The binder covered a mostly helical face of a YafQ family toxin, from a type II toxin-antitoxin system of Desulfovibrionaceae. Aromatic and aliphatic side chains from two helices and a strand formed a hydrophobic patch there, bordered by charged residues.

Target sequence: MRFQFTRRFEQSFKKAHKRGKDIGKLEHIMDCIIQGQPLPPRCRDHLLEGNFKGVRECHVEPDWLLLYFQDADRIVFVDTGTHADLFR

The starting design was a 71-residue minibinder: MAEEELKRLADKAKKMDLSKDEKEELADLAKFEMFNLRLAIKYNMSEEEIEEVKKEGIKKLEEFIAKKKAQ

Here is the predicted structure of the unmutated complex.
């Protein structure tokens, strides 16, 4: 599956790395999404409400979220961070 | 390999006399650019797409180096 990153995702990735987060955990979840593999139930993968045009949220850790867009042609990794970072 | 060019440039930047904040900035920048390139290669993006990712990563590292030399 084709994929891309937003500029916001890039900025938030660097913030997560600066905070000492385990990028390997994030990469594993992204691999599942790109390969079309089911995410572990603990990730609680789901569509965001309000017609967010296919934007999904899943949990890398209980308070480390990954937002991604998915349609028939591509995946866009939109943002990552804590609930507070993403939904203030 | 494409990863080697980016890594050599990051290593060159590490040899500069950097502050703690500058070392962290470099580490974060290099981590993302290596991550982006590794995924592009891992998922067999086109040679053109991989080259674009590499060029952008090199550009960002060169901008970091140029900014620090101006200081």

Its second helix supplied most of the interface. All structures and binding outcomes described here were computed, not measured.

## Variant 1: Asn44 and Glu48

Asn44 to Tyr with Glu48 to Gly seemed to leave predicted affinity intact. Neither binder position, one in a loop and one in the third helix, held a steady contact with the target before or after. The starting design remained the incumbent.

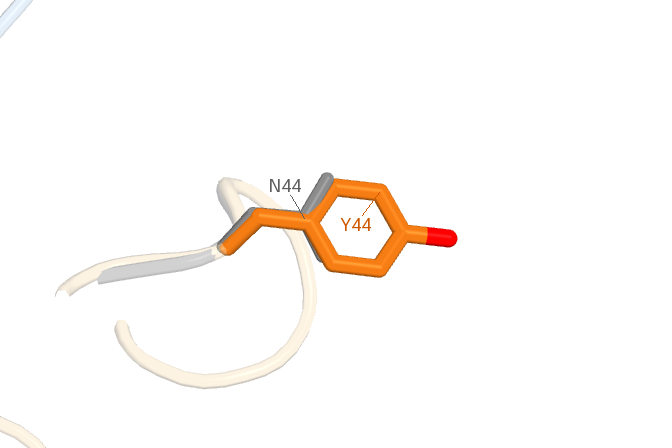
Asn44 to Tyr, with the old side chain gray and the new one orange; no target residue, otherwise shown in blue, is near enough to be drawn. The close-ups each come from a single predicted structure, whose polar contacts are dashed; the discussion ignores those that don't recur across predictions.

## Variant 2: Glu24 and Tyr43

For Glu24 to Gln with Tyr43 to Thr, the prediction was a large loss relative to the incumbent. Gln24 settled against target Lys18. Tyr43, at the end of the second helix, had lain against target Phe3, Asp31, Ile34 and Gln35, hydrogen bonding to Asp31 and Gln35. Threonine kept only Phe3 and Ile34, probably being too short to reach the polar pair.

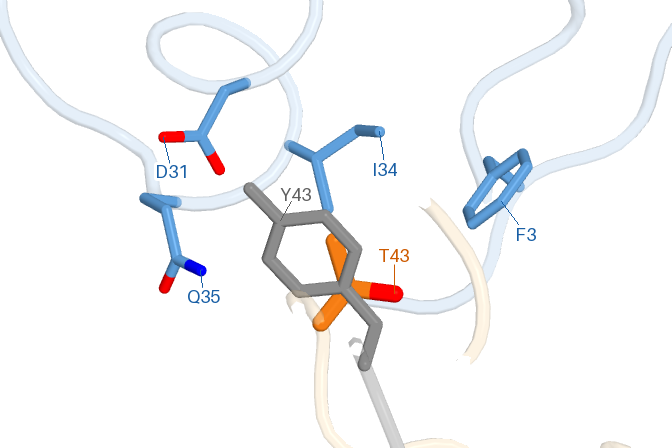
Tyr43 to Thr, with target Phe3, Asp31, Ile34 and Gln35.

## Variant 3: Phe35 and Tyr43

Introduced together, Phe35 to Leu and Tyr43 to Asn were a predicted setback for binding. Phe35 had filled the middle of the patch, among target Phe5, Phe13, Ile23, Glu27 and Met30; the smaller leucine lost Phe5 and Ile23. Asn43 still hydrogen bonded to target Asp31 but gave up Phe3 and Gln35, and binder Lys42 lost its salt bridge to Asp31. Either ring could have been missed.

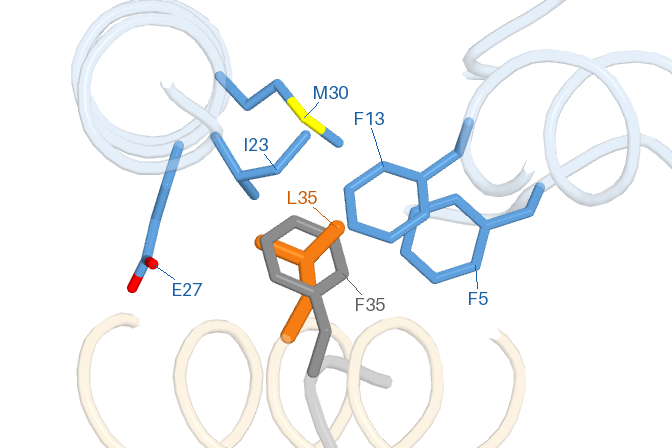
Phe35 to Leu, with target Phe5, Phe13, Ile23, Glu27 and Met30.

## Variant 4: Leu29 and Phe32

Leu29 to Tyr with Phe32 to Tyr probably impaired binding severely, according to the models. Tyr29 made fuller contact with target Lys14. Tyr32 kept the phenylalanine's contacts with target Phe5, Glu10, Phe13 and Lys14, but not Phe9. Burying a hydroxyl can be costly, although these small contact changes did not explain so large a drop.

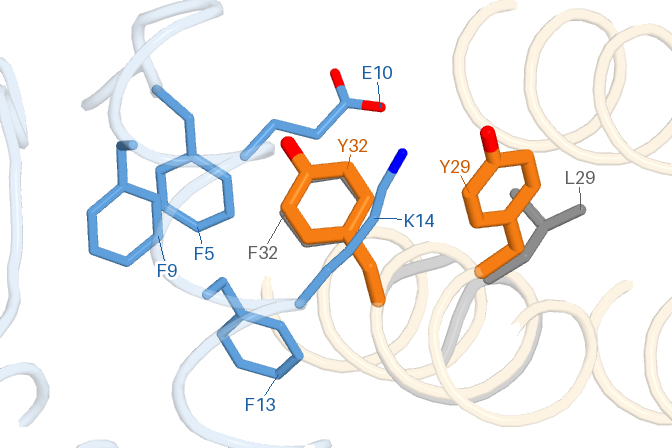
Phe32 to Tyr and Leu29 to Tyr, with target Phe5, Phe9, Glu10, Phe13 and Lys14.

## Variant 5: Glu24 and Lys31

The variant with Glu24 to Gln and Lys31 to Ala was a stronger predicted binder than the incumbent. Binder Lys31 had lain across target Phe13, His17 and Ile23, whereas alanine touched only His17. Gln24 again met target Lys18, and binder Asp28 gained a hydrogen bond to that residue's backbone. Removing a positive charge from partly hydrophobic surroundings may have helped. Both mutations were carried forward.

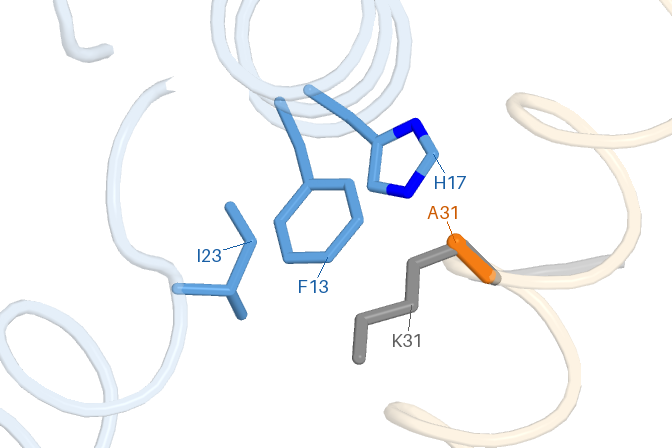
Lys31 to Ala, with target Phe13, His17 and Ile23.

## Variant 6: Lys42 and Lys60

With Lys42 to Arg and Lys60 to Glu, predicted binding was flat against the incumbent. Arginine preserved the lysine's salt bridges to target Glu27 and Asp31. Glu60, in the third helix, lost the bridge to target Glu10, which suggested that this link was dispensable. Neither mutation was kept.

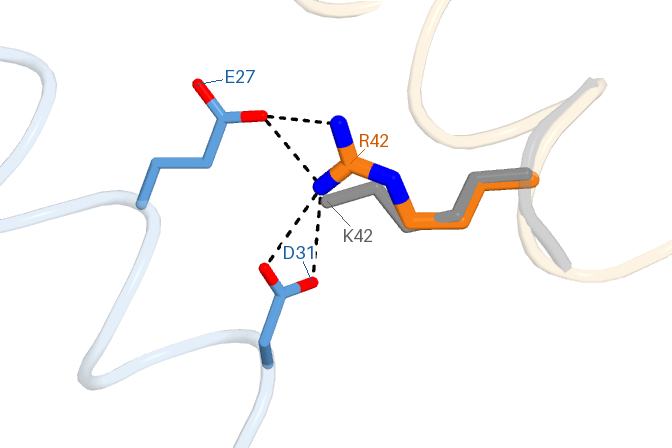
Lys42 to Arg, with target Glu27 and Asp31.

## Variant 7: Asp28 and Tyr43

Asp28 to Ala with Tyr43 to Ile seemed to diminish predicted affinity. Ala28 stayed against target Lys14 and Lys18 but could not hydrogen bond to His17 or the Lys18 backbone. Ile43, like threonine, reached only target Phe3 and Ile34, and binder Lys42 lost its bridge to target Asp31. Polar contacts thus disappeared at both ends of the helix.

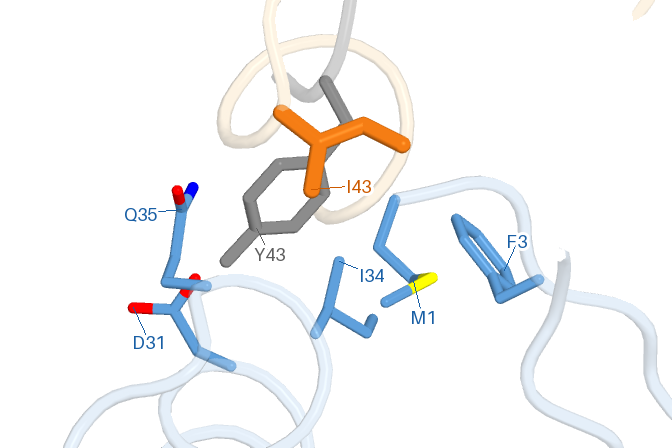
Tyr43 to Ile, with target Met1, Phe3, Asp31, Ile34 and Gln35.

## Variant 8: Glu33 and Tyr43

For Glu33 to Arg with Tyr43 to His, the computed result was a gain over the incumbent. Glu33 had sat near the like charge of target Glu10; arginine formed a salt bridge there, while the one from binder Lys60 lapsed. His43 retained all the tyrosine's neighbors and the hydrogen bond to target Asp31, though not that to Gln35. Binder Asp28 lost its backbone hydrogen bond. Relief of repulsion was a plausible cause, but neither mutation was tested alone. Both entered the incumbent.

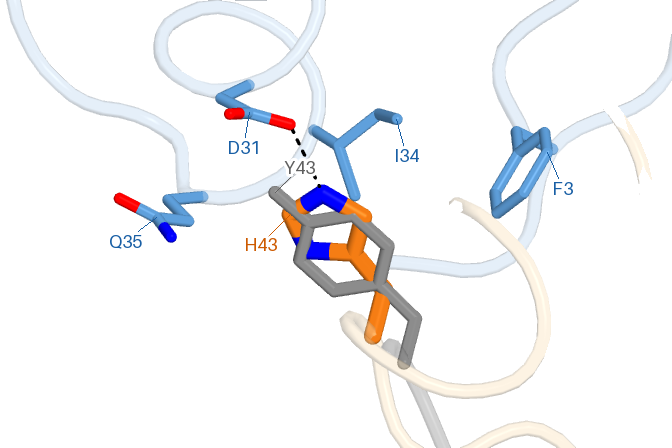
Tyr43 to His, with target Phe3, Asp31, Ile34 and Gln35.

## Variant 9: Ala27 and Lys42

Ala27 to Ser with Lys42 to Arg was a neutral change for predicted binding. Binder residue 27 only grazed target His17 in either form, and arginine again reproduced the bridges to target Glu27 and Asp31. The incumbent stood.

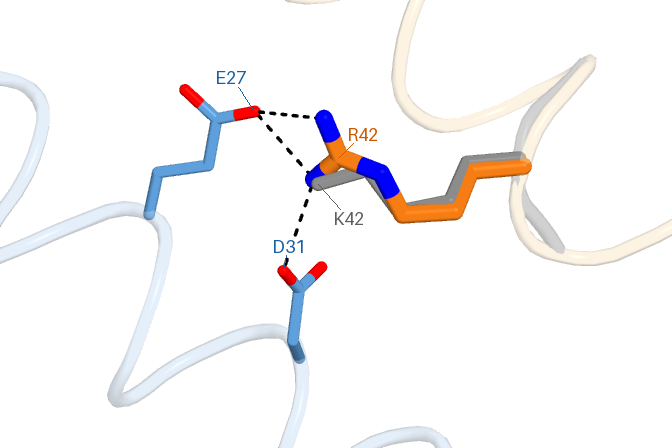
Lys42 to Arg, beside target Glu27 and Asp31.

## Variant 10: Asn36 and Glu49

Asn36 to Arg with Glu49 to Tyr probably made no difference to modelled binding. Arg36 rested against target Phe5, as asparagine had. In the third helix, Tyr49 traded a salt bridge with target Arg2 for a hydrogen bond to the Phe3 backbone, and binder Met45 picked up Arg2. The exchange appeared even and was not retained.

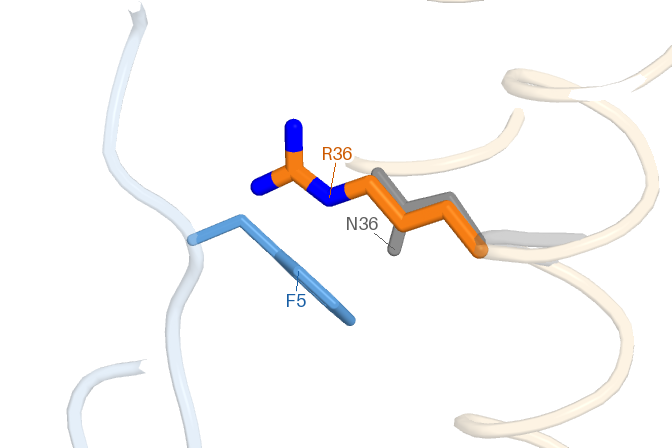
Asn36 to Arg, with target Phe5.

## Variant 11: Phe32 and Met45

The variant with Phe32 to Met and Met45 to Val was predicted to be equivalent to the incumbent, which stayed. Val45 preserved the loop's contact with target Phe3, and binder Leu39 gained target Met30. Met32 kept all the ring's partners except target Phe9. Tyr32 had lost that same contact, so its absence alone was unlikely to explain variant 4.

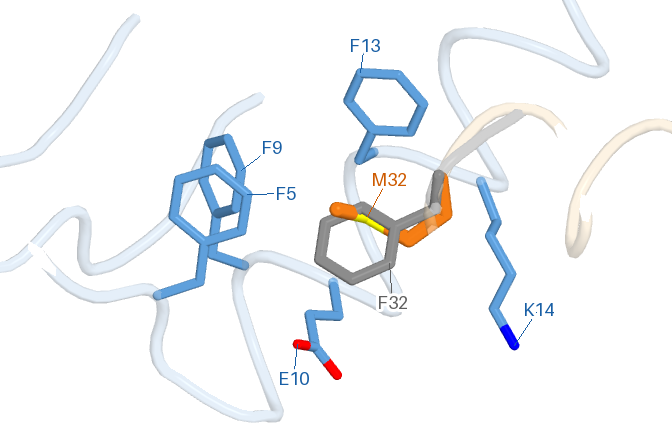
Phe32 to Met, with target Phe5, Phe9, Glu10, Phe13 and Lys14.

## Variant 12: Asp28 and Lys42

With Asp28 to Glu and Lys42 to Ala, predicted binding fell sharply. Glu28 kept its charge and its contacts with target Lys14 and Lys18, but lost the hydrogen bond to His17, perhaps through its extra length. Ala42 left target Glu27 and Asp31 without the lysine's salt bridges. Binder Phe32 and Leu39 also slipped from target Lys14 and Glu27, respectively.

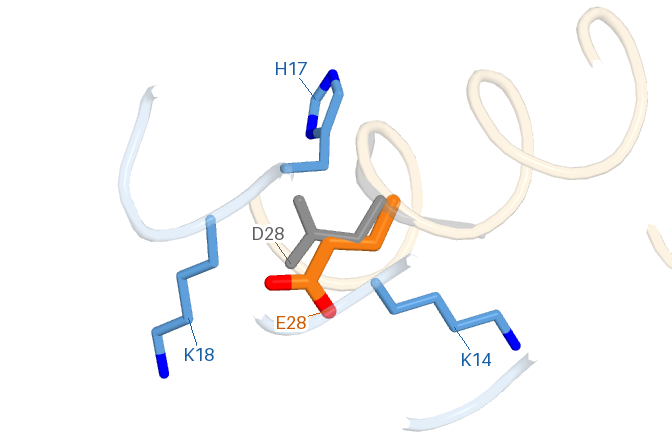
Asp28 to Glu, with target Lys14, His17 and Lys18.

## Variant 13: Gln24 and Ala40

Gln24 to Glu with Ala40 to Tyr seemed to leave computed affinity unchanged, and the incumbent held. The restored Glu24 drew back from target Lys18, while Tyr40 lay against target Phe3 and hydrogen bonded to its backbone. Unless these effects cancelled, Lys31 to Ala was the likelier source of the gain in variant 5.

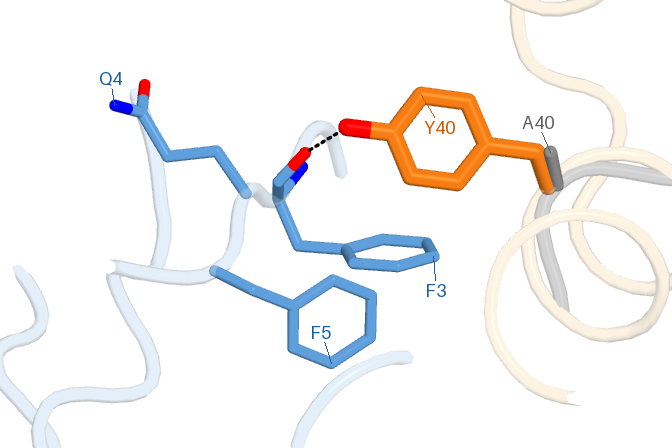
Ala40 to Tyr, with target Phe3, Gln4 and Phe5.

## Variant 14: Phe35 and Leu39

For Phe35 to Tyr with Leu39 to Thr, the prediction was a loss relative to the incumbent. Tyr35 kept the central contacts apart from target Ile23. Leu39 had spanned target Phe3, Phe5 and Glu27, but the shorter, polar threonine touched only Phe3. Binder Arg38 and Lys42 both lost their salt bridges to target Glu27, suggesting a disturbance beyond the mutated sites.

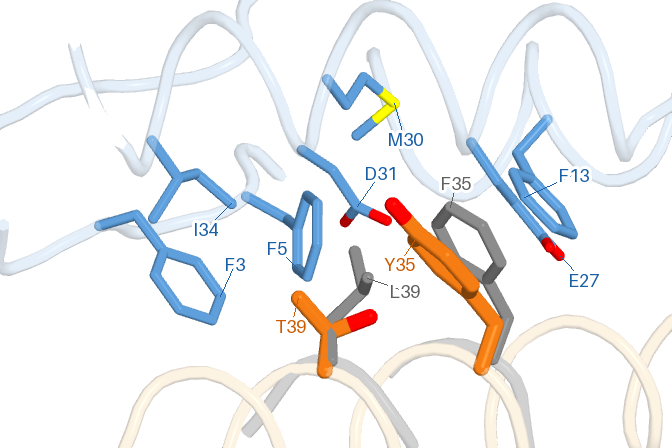
Phe35 to Tyr and Leu39 to Thr, with target Phe3, Phe5, Phe13, Glu27, Met30, Asp31 and Ile34.

## Variant 15: Phe35 and His43

Phe35 to Asn with His43 to Met was a major setback for predicted binding. The complex could not be modelled reliably, so no new contacts could be read. Asparagine would be small and polar for the hydrophobic center, and methionine could not replace the histidine's hydrogen bond to target Asp31.

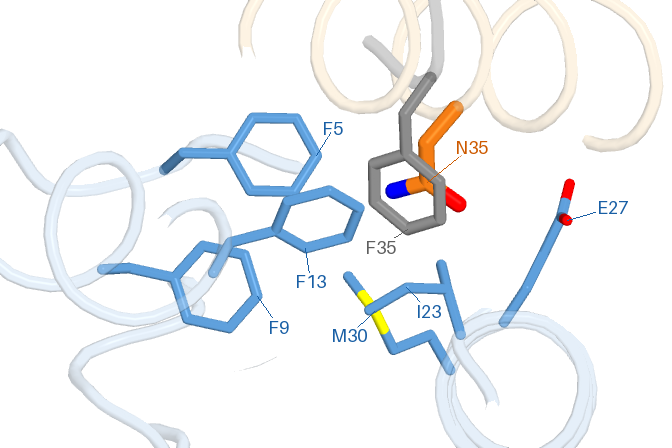
Phe35 to Asn, with target Phe5, Phe9, Phe13, Ile23, Glu27 and Met30.

## Variant 16: Arg33 and Lys42

Arg33 to Tyr with Lys42 to His probably impaired binding, as modelled. Tyr33 replaced the salt bridge to target Glu10 with a hydrogen bond. His42, shorter and mostly uncharged, lost the bridges to target Glu27 and Asp31 and merely brushed Asp31 and Gln35. Both mutations took positive charge away from acidic target residues.

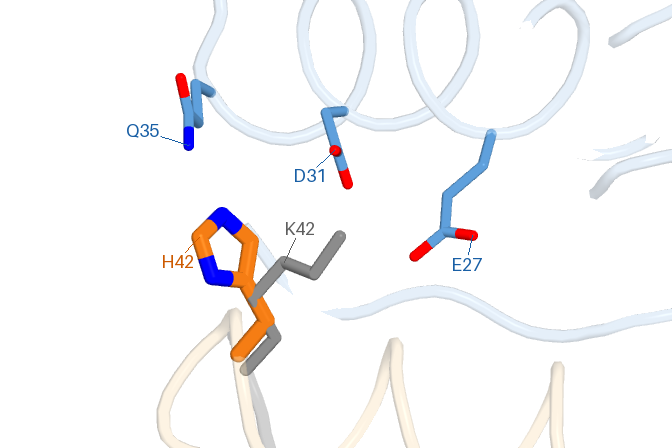
Lys42 to His, with target Glu27, Asp31 and Gln35.

## Variant 17: Asp28 and Arg33

The variant with Asp28 to Glu and Arg33 to Ile was a weaker predicted binder than the incumbent. Glu28 again missed the hydrogen bond to target His17, and Ile33 made no lasting contact. Binder Lys60 resumed its bridge to target Glu10, apparently without making up the difference. The drop was smaller than in variant 12, hinting that removing Lys42 cost more than removing Arg33.

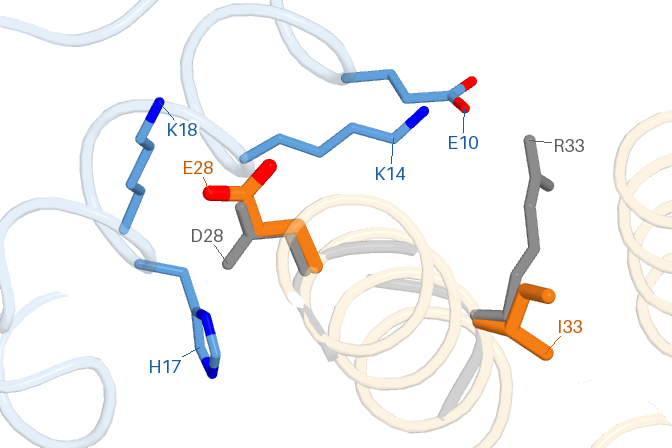
Asp28 to Glu and Arg33 to Ile, with target Glu10, Lys14, His17 and Lys18.

## Variant 18: Phe35 and Lys42

With Phe35 to Tyr and Lys42 to Arg, predicted binding was level with the incumbent, and neither mutation was kept. Tyr35 held all the phenylalanine's contacts and added a hydrogen bond to the backbone of target Glu27, while Arg42 maintained the salt bridges. This tolerance of tyrosine pointed to Leu39 to Thr as the likelier liability in variant 14.

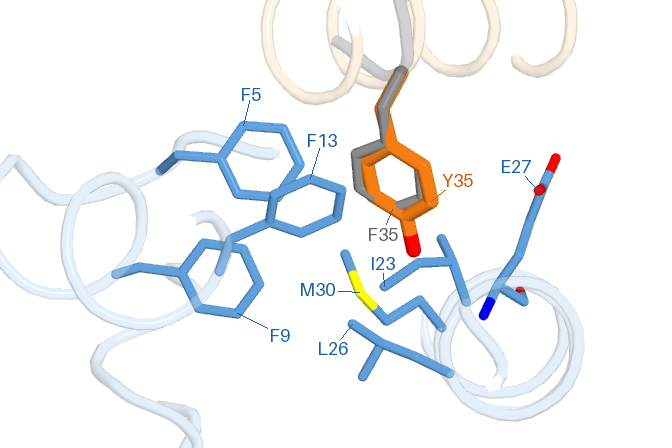
Phe35 to Tyr, with target Phe5, Phe9, Phe13, Ile23, Leu26, Glu27 and Met30.

## The final design and the target's preferences

The best design was variant 8, carrying Glu24 to Gln, Lys31 to Ala, Glu33 to Arg and Tyr43 to His. It was predicted to bind far better than the start, with a confidently modelled interface.

Final sequence: MAEEELKRLADKAKKMDLSKDEKQELADLAAFRMFNLRLAIKHNMSEEEIEEVKKEGIKKLEEFIAKKKAQ

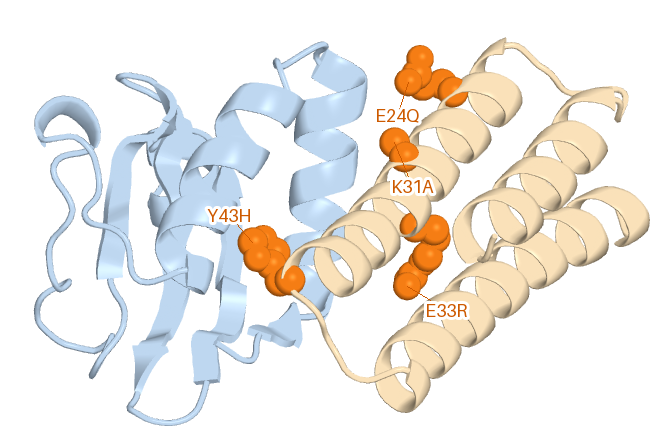
The final complex, with the target pale blue, the binder pale orange and side chains that differ from the start as orange spheres.

Because mutations came in pairs, individual preferences remained inferences. Over the patch around target Phe3, Phe5 and Phe13, the predictions favored large hydrophobic binder residues: Phe or Met at 32, Phe or Tyr at 35, and Leu at 39. At binder position 43, they favored a ring able to cover target Phe3 and Ile34 while hydrogen bonding to Asp31, meaning His or Tyr.

Around the rim, they favored Lys or Arg at binder position 42 for target Glu27 and Asp31, alongside the unmutated Arg38. They also favored Arg at 33 opposite target Glu10, and Asp at 28 with a small Ala at 31 beside target His17. Binder positions 24, 27, 36, 40, 44, 45, 48, 49 and 60 tolerated the substitutions tried.

The changes to avoid, on these predictions, were smaller side chains at binder positions 35 and 39, non-aromatic residues at 43, loss of the positive charge at 33 or 42, replacement of Asp28, and paired tyrosines at 29 and 32.